# Tuning a helical minibinder against PilT

The starting design is a 79-residue minibinder that lays its first and third helices against the twitching motility protein PilT from Bacillota.

Target sequence: MIQAVIGLKGSGKTKRMIDMANDALKVEHGNIVFIDDDKRYMYDLRHEIRFVDITEYIAKEDRSVETFLAFVGGMLATDYDVTLICVDAFRRLVNTDWADMEELFNRLSTLSEAHNCTFLLSLSADPADLPEFITKYAI

Starting binder: QDPYEALGKLIYLLDDMKHAKQSGKISPAELKKLRKEFVEMANKALKKIKSSKKLSKKEKRRLKRIIIRLFKVILKLIQ

Structure prediction before any mutation:
Amino acid sequence: MIQAVIGLKGSGKTKRMIDMANDALKVEHGNIVFIDDDKRYMYDLRHEIRFVDITEYIAKEDRSVETFLAFVGGMLATDYDVTLICVDAFRRLVNTDWADMEELFNRLSTLSEAHNCTFLLSLSADPADLPEFITKYAI
Amino acid sequence: QDPYEALGKLIYLLDDMKHAKQSGKISPAELKKLRKEFVEMANKALKKIKSSKKLSKKEKRRLKRIIIRLFKVILKLIQ
Repeated sequence: MIQAVIGLKGSGKTKRMIDMANDALKVEHGNIVFIDDDKRYMYDLRHEIRFVDITEYIAKEDRSVETFLAFVGGMLATDYDVTLICVDAFRRLVNTDWADMEELFNRLSTLSEAHNCTFLLSLSADPADLPEFITKYAI
Repeated sequence: QDPYEALGKLIYLLDDMKHAKQSGKISPAELKKLRKEFVEMANKALKKIKSSKKLSKKEKRRLKRIIIRLFKVILKLIQ
């Protein structure tokens, strides 16, 4: 399934994402991956959670829907034990306009079902400004 | 087969190597073997990108640029 933590910058989304990832260790039978562009958050994660700094592999100018999907798709194709992928700063990592997001969410849903993996996404936005195809995933 | 799928596998392999090195659980011989595997996979991916009839010129440049960056990352890991 897809779950989205939505809020404005400074609303505590990253802390909520970290808390949810750490709490998920109690119930997840698989591996948990936390993807971010800021290494400082690694220190707040339980050591069992795999932290991935995407800026080491994909430069800002090369980020797109396709390179993001390649990244998470390659992870899921290689590691069958991953059951939760947390993506902090999702909009920065995908680098696309909200208008292109419906196809992205549909393709993520397909990956989630195919690999039995939950995507937990952090979205910097006012929920009142977002279309239903995004807000339906809000938690 | 797919150049994007090949890219994703390369990135995950490189991230595995980084994790294994940071944990101290990988021998120099094992790290060398993984580096060889990365180079073989990367060269296959570059061939697929070059020969692709489905990728635009812009996409080919982007994918090649990413793979070149991954070579730079692996060089830092083996130091």

Helix 1 supplies most of the interface. Its Ile11, Leu14 and Asp15 gather around the target's Tyr57, while its Tyr12, Asp15 and Asp16 engage the target's Arg50. From helix 3, Leu70 also leans on target Tyr57, and Arg62, Arg65 and Ile66 meet target Asp62.

All structures and outcomes here come from a structure prediction model, so real binding may differ. Each round makes one or more replacements in the template, meaning the best design so far.

## Round 1: Tyr4→Lys/Lys18→Ser

On helix 1, Tyr4 rests against the target's Glu66 and Ala70, and Lys18 forms a salt bridge with target Glu56. Replacing both is predicted to diminish binding, so the template stays.

Lys4 gains a salt bridge to target Glu66, while Ser18 only grazes target Tyr57. The new charge pair probably fails to repay the lost aromatic packing and the old bridge, though either replacement could be responsible.

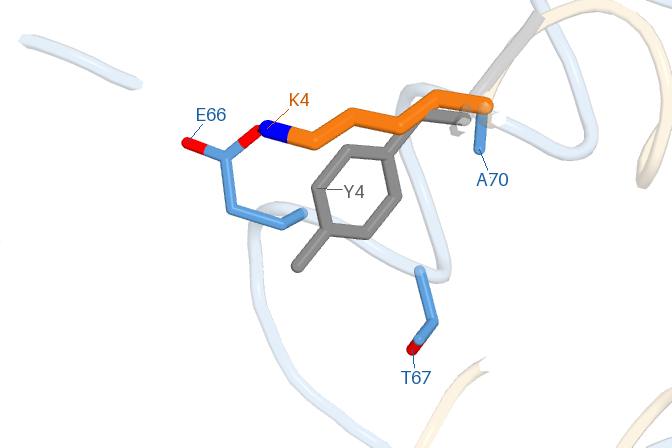
Tyr4→Lys beside target Glu66, Thr67 and Ala70, with the old side chain in gray, the new one in orange and target residues in blue. In every panel, a dashed line is a polar contact in that particular model; a bond that most other predictions lack is treated as absent in the text.

## Round 2: Asp16→Ser/Glu37→Thr

The binder's Asp16 pairs with the charge of target Arg50, whereas Glu37, on helix 2, has no lasting contact with PilT. This variant comes out ahead in the prediction and becomes the template.

Ser16 holds target Arg50 through a hydrogen bond, and Thr37 stays off the interface. With binder Asp15 already bridging to that arginine, a small neutral partner may suit it better than another acid, but the gain cannot be assigned to either replacement alone.

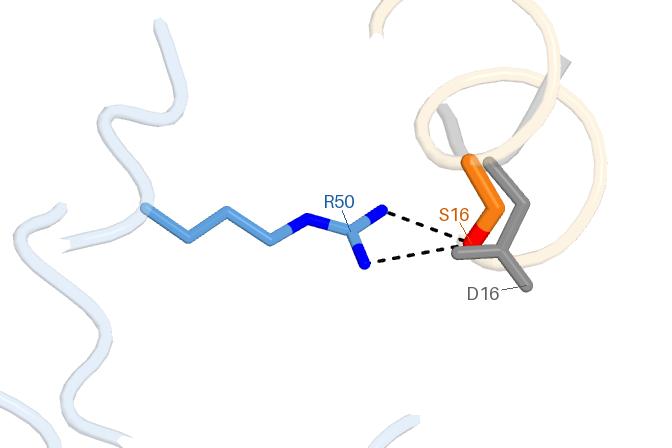
Asp16→Ser next to the target's Arg50.

## Round 3: Tyr12→Asp

Tyr12, midway along helix 1, hydrogen-bonds to the target's Arg50 and Asp79 and also lies against its Met75 and Thr78. Aspartate here comes out behind in the prediction and is dropped.

Asp12 makes a salt bridge with target Arg50, hydrogen-bonds to Thr78 and still touches Met75, but loses Asp79. The short acid probably cannot cover the surface that the ring does.

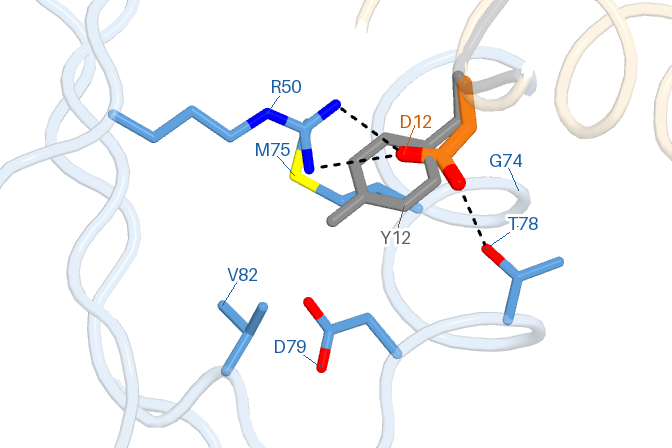
Tyr12→Asp among target residues including Arg50, Met75, Thr78 and Asp79.

## Round 4: Arg35→Glu

Arg35 sits on helix 2, with no regular partner on the target. Reversing its charge is predicted to boost binding, and Glu35 joins the template.

The glutamate does not engage PilT either, so contacts leave this gain unexplained. One possibility is a better charge balance in a binder rich in lysine and arginine.

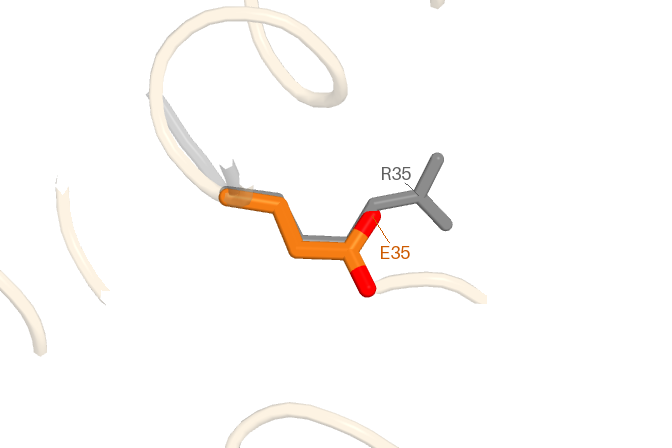
Arg35→Glu, with no target residue near enough to show.

## Round 5: His19→Arg

In the current template, His19 of helix 1 lies against target Arg50 and hydrogen-bonds to the backbone of target Phe51. Arginine leaves predicted binding about the same and is not kept.

Arg19 still touches target Arg50, but gives up the backbone bond and brings like charges together. The retained packing may matter more than either drawback.

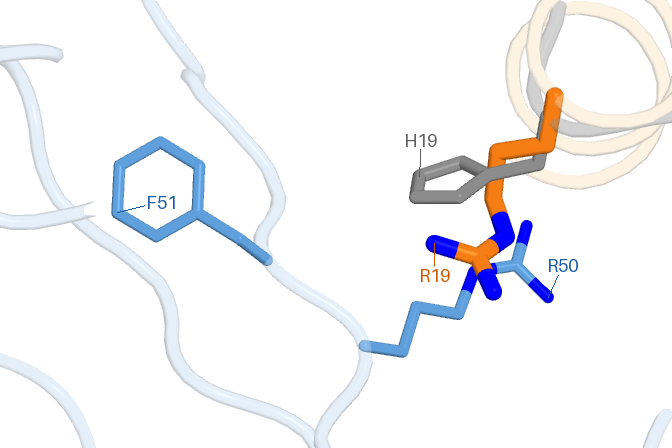
His19→Arg alongside target Arg50 and Phe51.

## Round 6: Leu70→Phe

Leu70 reaches from helix 3 to the ring of target Tyr57. With phenylalanine, the design falls behind in the prediction, so leucine remains.

Phe70 meets the same tyrosine, but binder Ile66 loses touch with target Ile58 and Thr67, and binder Arg69 loses its hydrogen bond to the backbone of target Thr55. The larger ring may nudge helix 3 out of position.

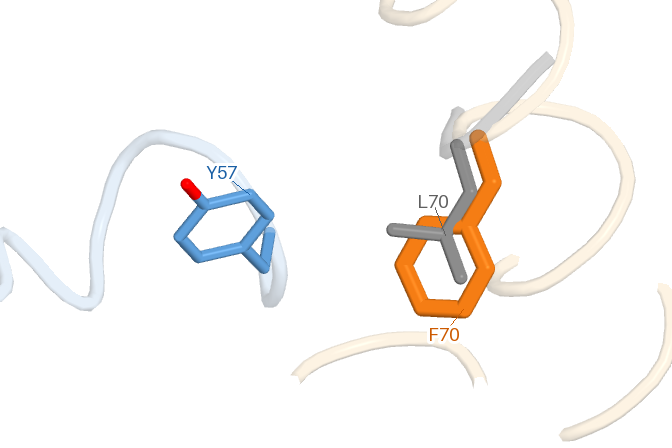
Leu70→Phe against the target's Tyr57.

## Round 7: Leu14→Glu/Arg62→Gln

Leu14 on helix 1 presses against target Tyr57, and Arg62 on helix 3 touches target Asp62. Together, the replacements are predicted to diminish binding sharply, and neither is kept.

Both new residues retain those partners, and Gln62 adds a hydrogen bond to the aspartate's backbone, but binder Ile66 slips away from target Ile58 and Thr67. Placing a charge in the hydrophobic cluster around the tyrosine is a plausible cause, although Glu14 is not tested alone.

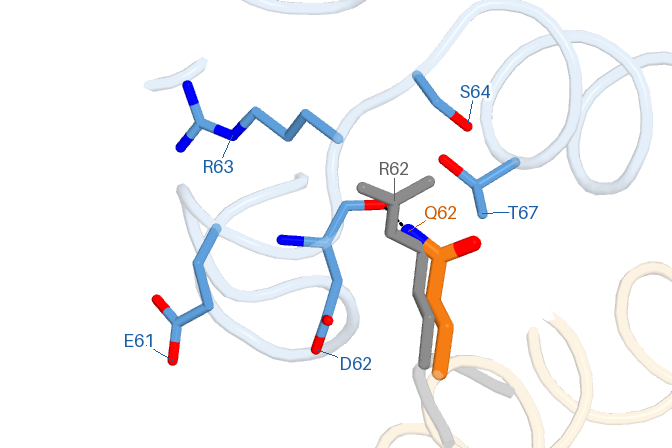
Arg62→Gln near target Asp62 and its neighbors Glu61, Arg63, Ser64 and Thr67.

## Round 8: Leu70→Ile

Here the binder's Leu70, in contact with target Tyr57, becomes its isomer. The prediction is essentially level, and the template keeps leucine.

Ile70 preserves the tyrosine contact, while binder Arg65 settles against target Asp62. An aliphatic side chain of equal size seems to fit more easily than phenylalanine.

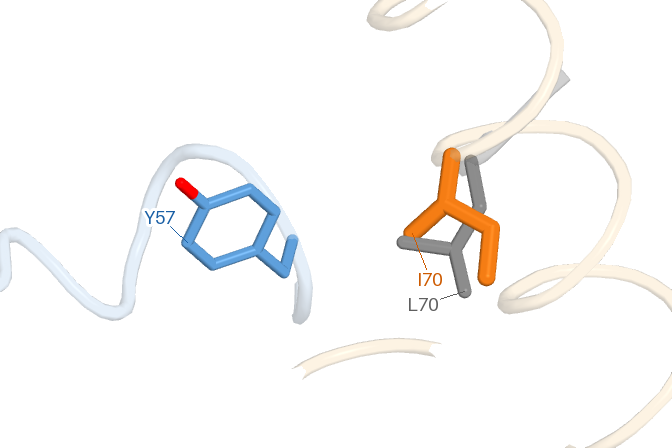
Leu70→Ile beside target Tyr57.

## Round 9: Ile11→Tyr/Leu70→Lys

The binder's Ile11 nestles among target Tyr57, Ile58 and Phe71, and its Leu70 shares that tyrosine. This pair of replacements comes out far behind in the prediction and is discarded.

The model can no longer place the binder reliably, so new contacts cannot be read. Extra bulk at position 11, a charge at position 70, or both may disrupt the hydrophobic center of the interface.

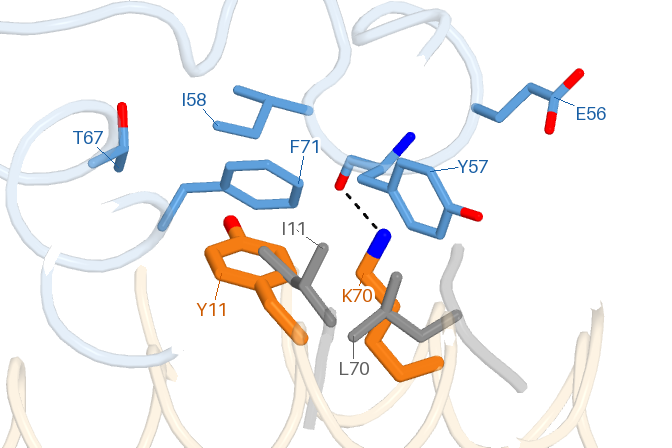
Ile11→Tyr/Leu70→Lys with target residues including Tyr57, Ile58 and Phe71.

## Round 10: Glu5→Leu/His19→Tyr

Near the start of helix 1, Glu5 has no stable target contact; farther along, His19 touches target Arg50 and bonds to the backbone of target Phe51. The combination is predicted to boost binding and becomes the new template.

Leu5 brushes the target's Gly73, Gly74 and Ala77, Tyr19 lies against target Arg50, and binder Arg69 gains packing with target Glu56. Aromatic rings pair well with arginine, and leucine may suit that small nonpolar patch, so either could contribute.

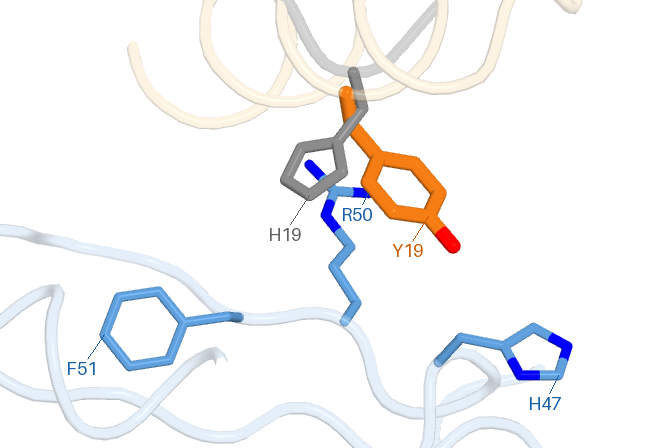
His19→Tyr with the target's His47, Arg50 and Phe51.

## Round 11: Lys57→Gln

The binder's Lys57 lies on helix 3, outside the interface. Predicted binding hardly moves with glutamine, and the template stands.

Gln57 likewise finds no partner on PilT, which probably explains the flat result. Elsewhere, binder Lys9 picks up a contact with target Gly74, to no evident benefit.

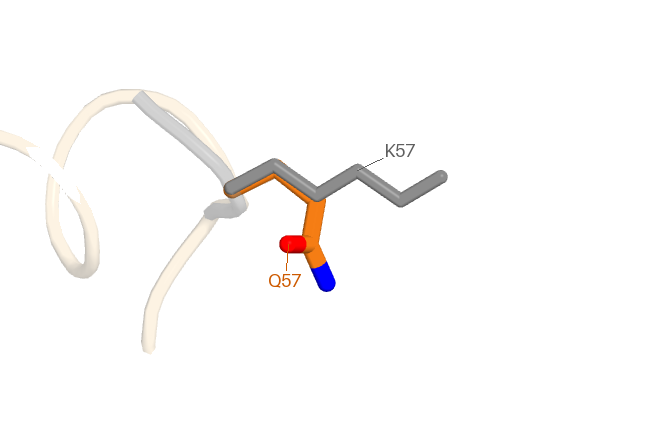
Lys57→Gln, with no target residue within drawing range.

## Round 12: Glu40→Arg/Lys57→Gln

Neither Glu40 on helix 2 nor Lys57 on helix 3 holds on to the target. Replacing them together roughly ties with the template in the prediction, so neither change carries forward.

Arg40 and Gln57 also stay clear of PilT, and these sites appear tolerant of altered charge.

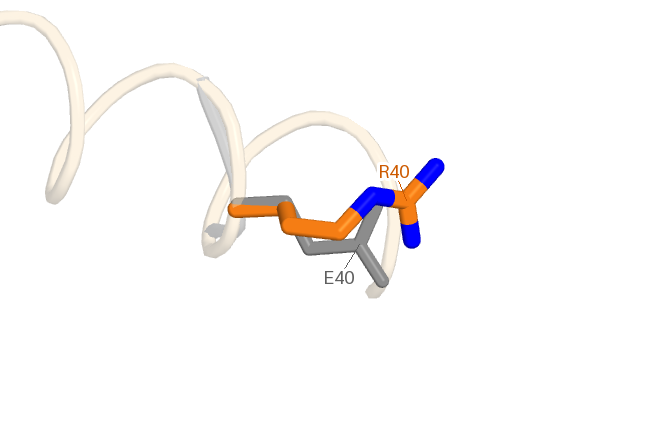
Glu40→Arg, too far from the target for any of its residues to appear.

## Round 13: Ser23→Arg/Arg69→Ile

Ser23, late in helix 1, has no consistent target partner. Arg69 on helix 3 hydrogen-bonds to the backbone of target Thr55 and Glu56 and rests against Glu56 and Tyr57. The variant comes out about even in the prediction and is set aside.

Ile69 keeps only the tyrosine contact. Meanwhile, Arg23 packs against target His47 and hydrogen-bonds to it, and binder Arg62 gains a salt bridge with target Asp62. Gains and losses may cancel, or both may be small.

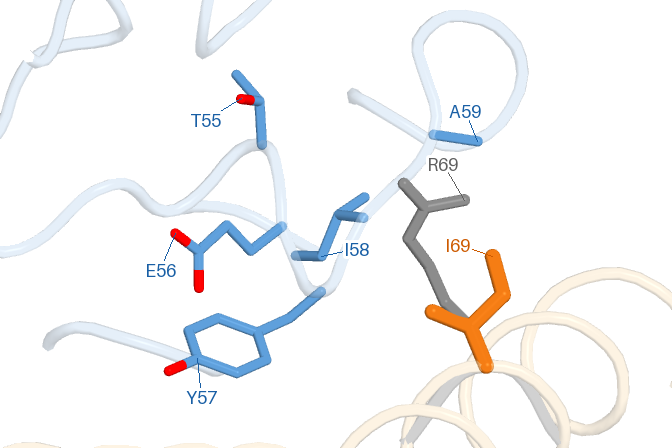
Arg69→Ile facing the target stretch from Thr55 to Ala59.

## Round 14: Lys25→Arg/Arg69→Ile

Binder Arg69, with its bonds to the target backbone, is now replaced alongside Lys25, a loop residue off the interface. Predicted binding is again little changed, and the template is retained.

Ile69 touches target Tyr57, Arg25 finds no partner, and binder Lys9 reaches target Gly74. Since the design holds level without Arg23, the hydrogen bonds of Arg69 look dispensable.

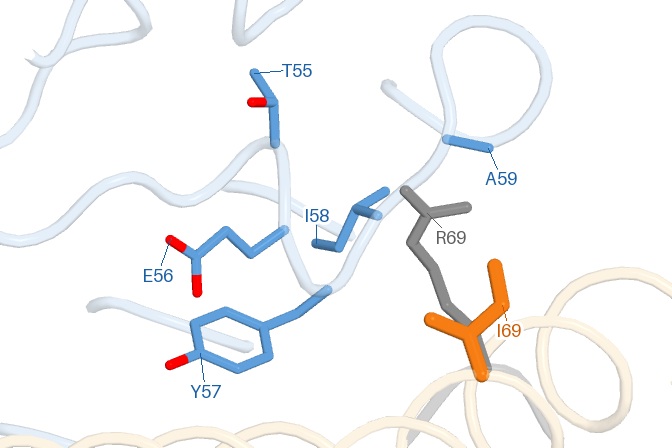
Arg69→Ile with target Thr55, Glu56, Tyr57, Ile58 and Ala59.

## Round 15: Leu70→Phe

Phenylalanine again replaces the Leu70 that contacts target Tyr57, this time in a template carrying Leu5 and Tyr19. The replacement is predicted to diminish binding and is not adopted.

Phe70 stays on the tyrosine, but binder Arg69 loses its packing against target Glu56. As in round 6, a neighbor's contact suffers, suggesting that the ring is too bulky here.

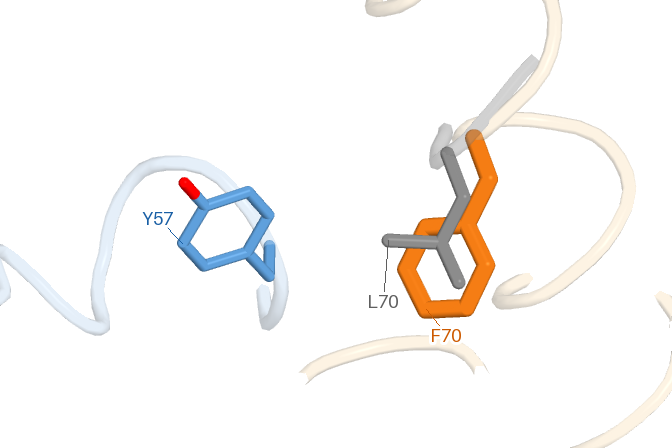
Leu70→Phe next to target Tyr57.

## Round 16: Leu5→Ala/Lys18→Pro

Binder Leu5 skims target Gly73, Gly74 and Ala77, while binder Lys18 bridges to target Glu56, close to the like charge of target Lys39. The prediction puts this variant far behind, leaving the template as it is.

Neither new residue keeps a lasting target contact. The binder's Lys9 and Arg69 lose some packing, though its Tyr12 and Asp15 gain some. Proline cannot donate a backbone hydrogen bond and probably distorts helix 1, but its effect is not separated from that of Ala5.

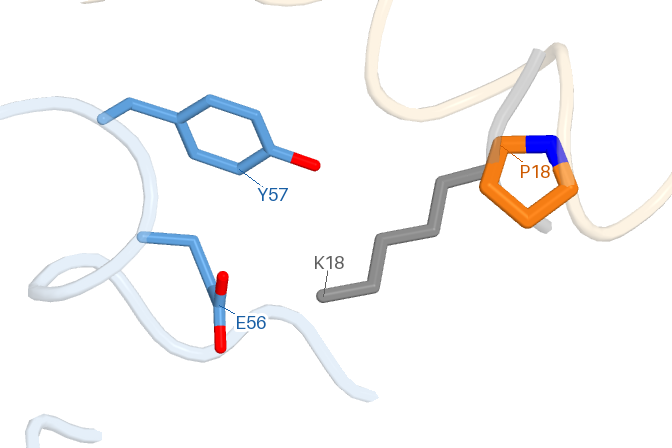
Lys18→Pro near the target's Glu56 and Tyr57.

## What PilT wants from a binder

The best design is the template from round 10, carrying Glu5→Leu/Asp16→Ser/His19→Tyr/Arg35→Glu/Glu37→Thr. It comes out far ahead of the start in the prediction, with a confidently modelled interface.

Final binder: QDPYLALGKLIYLLDSMKYAKQSGKISPAELKKLEKTFVEMANKALKKIKSSKKLSKKEKRRLKRIIIRLFKVILKLIQ

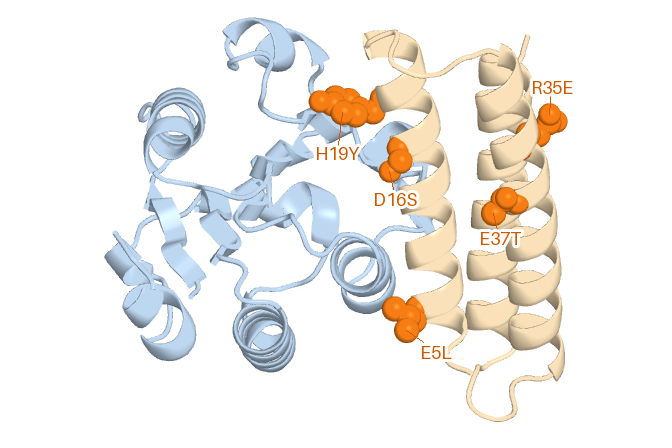
The final complex, with the target in pale blue, the binder in pale orange and side chains that differ from the start as orange spheres.

The predictions favor a cluster of aliphatic side chains around target Tyr57, supplied by the binder's Ile11, Leu14 and either leucine or isoleucine at position 70. Around target Arg50, they favor a mix of aromatic and polar binder residues: Tyr12 for packing and hydrogen bonds, Asp15 for a salt bridge, and Ser16 and Tyr19 alongside. Those last two each arrive with a companion, Thr37 and Leu5 respectively, so the credit is shared. Glu35 is favored too, despite lying off the interface.

At the edges, the binder's Tyr4 and Lys18 seem worth keeping, while its position 69 appears to accept isoleucine. The clearest things to avoid in the binder are aspartate at 12 and phenylalanine at 70. Paired replacements also suggest avoiding a charge at 14 or 70, a bulky ring at 11, and proline within helix 1.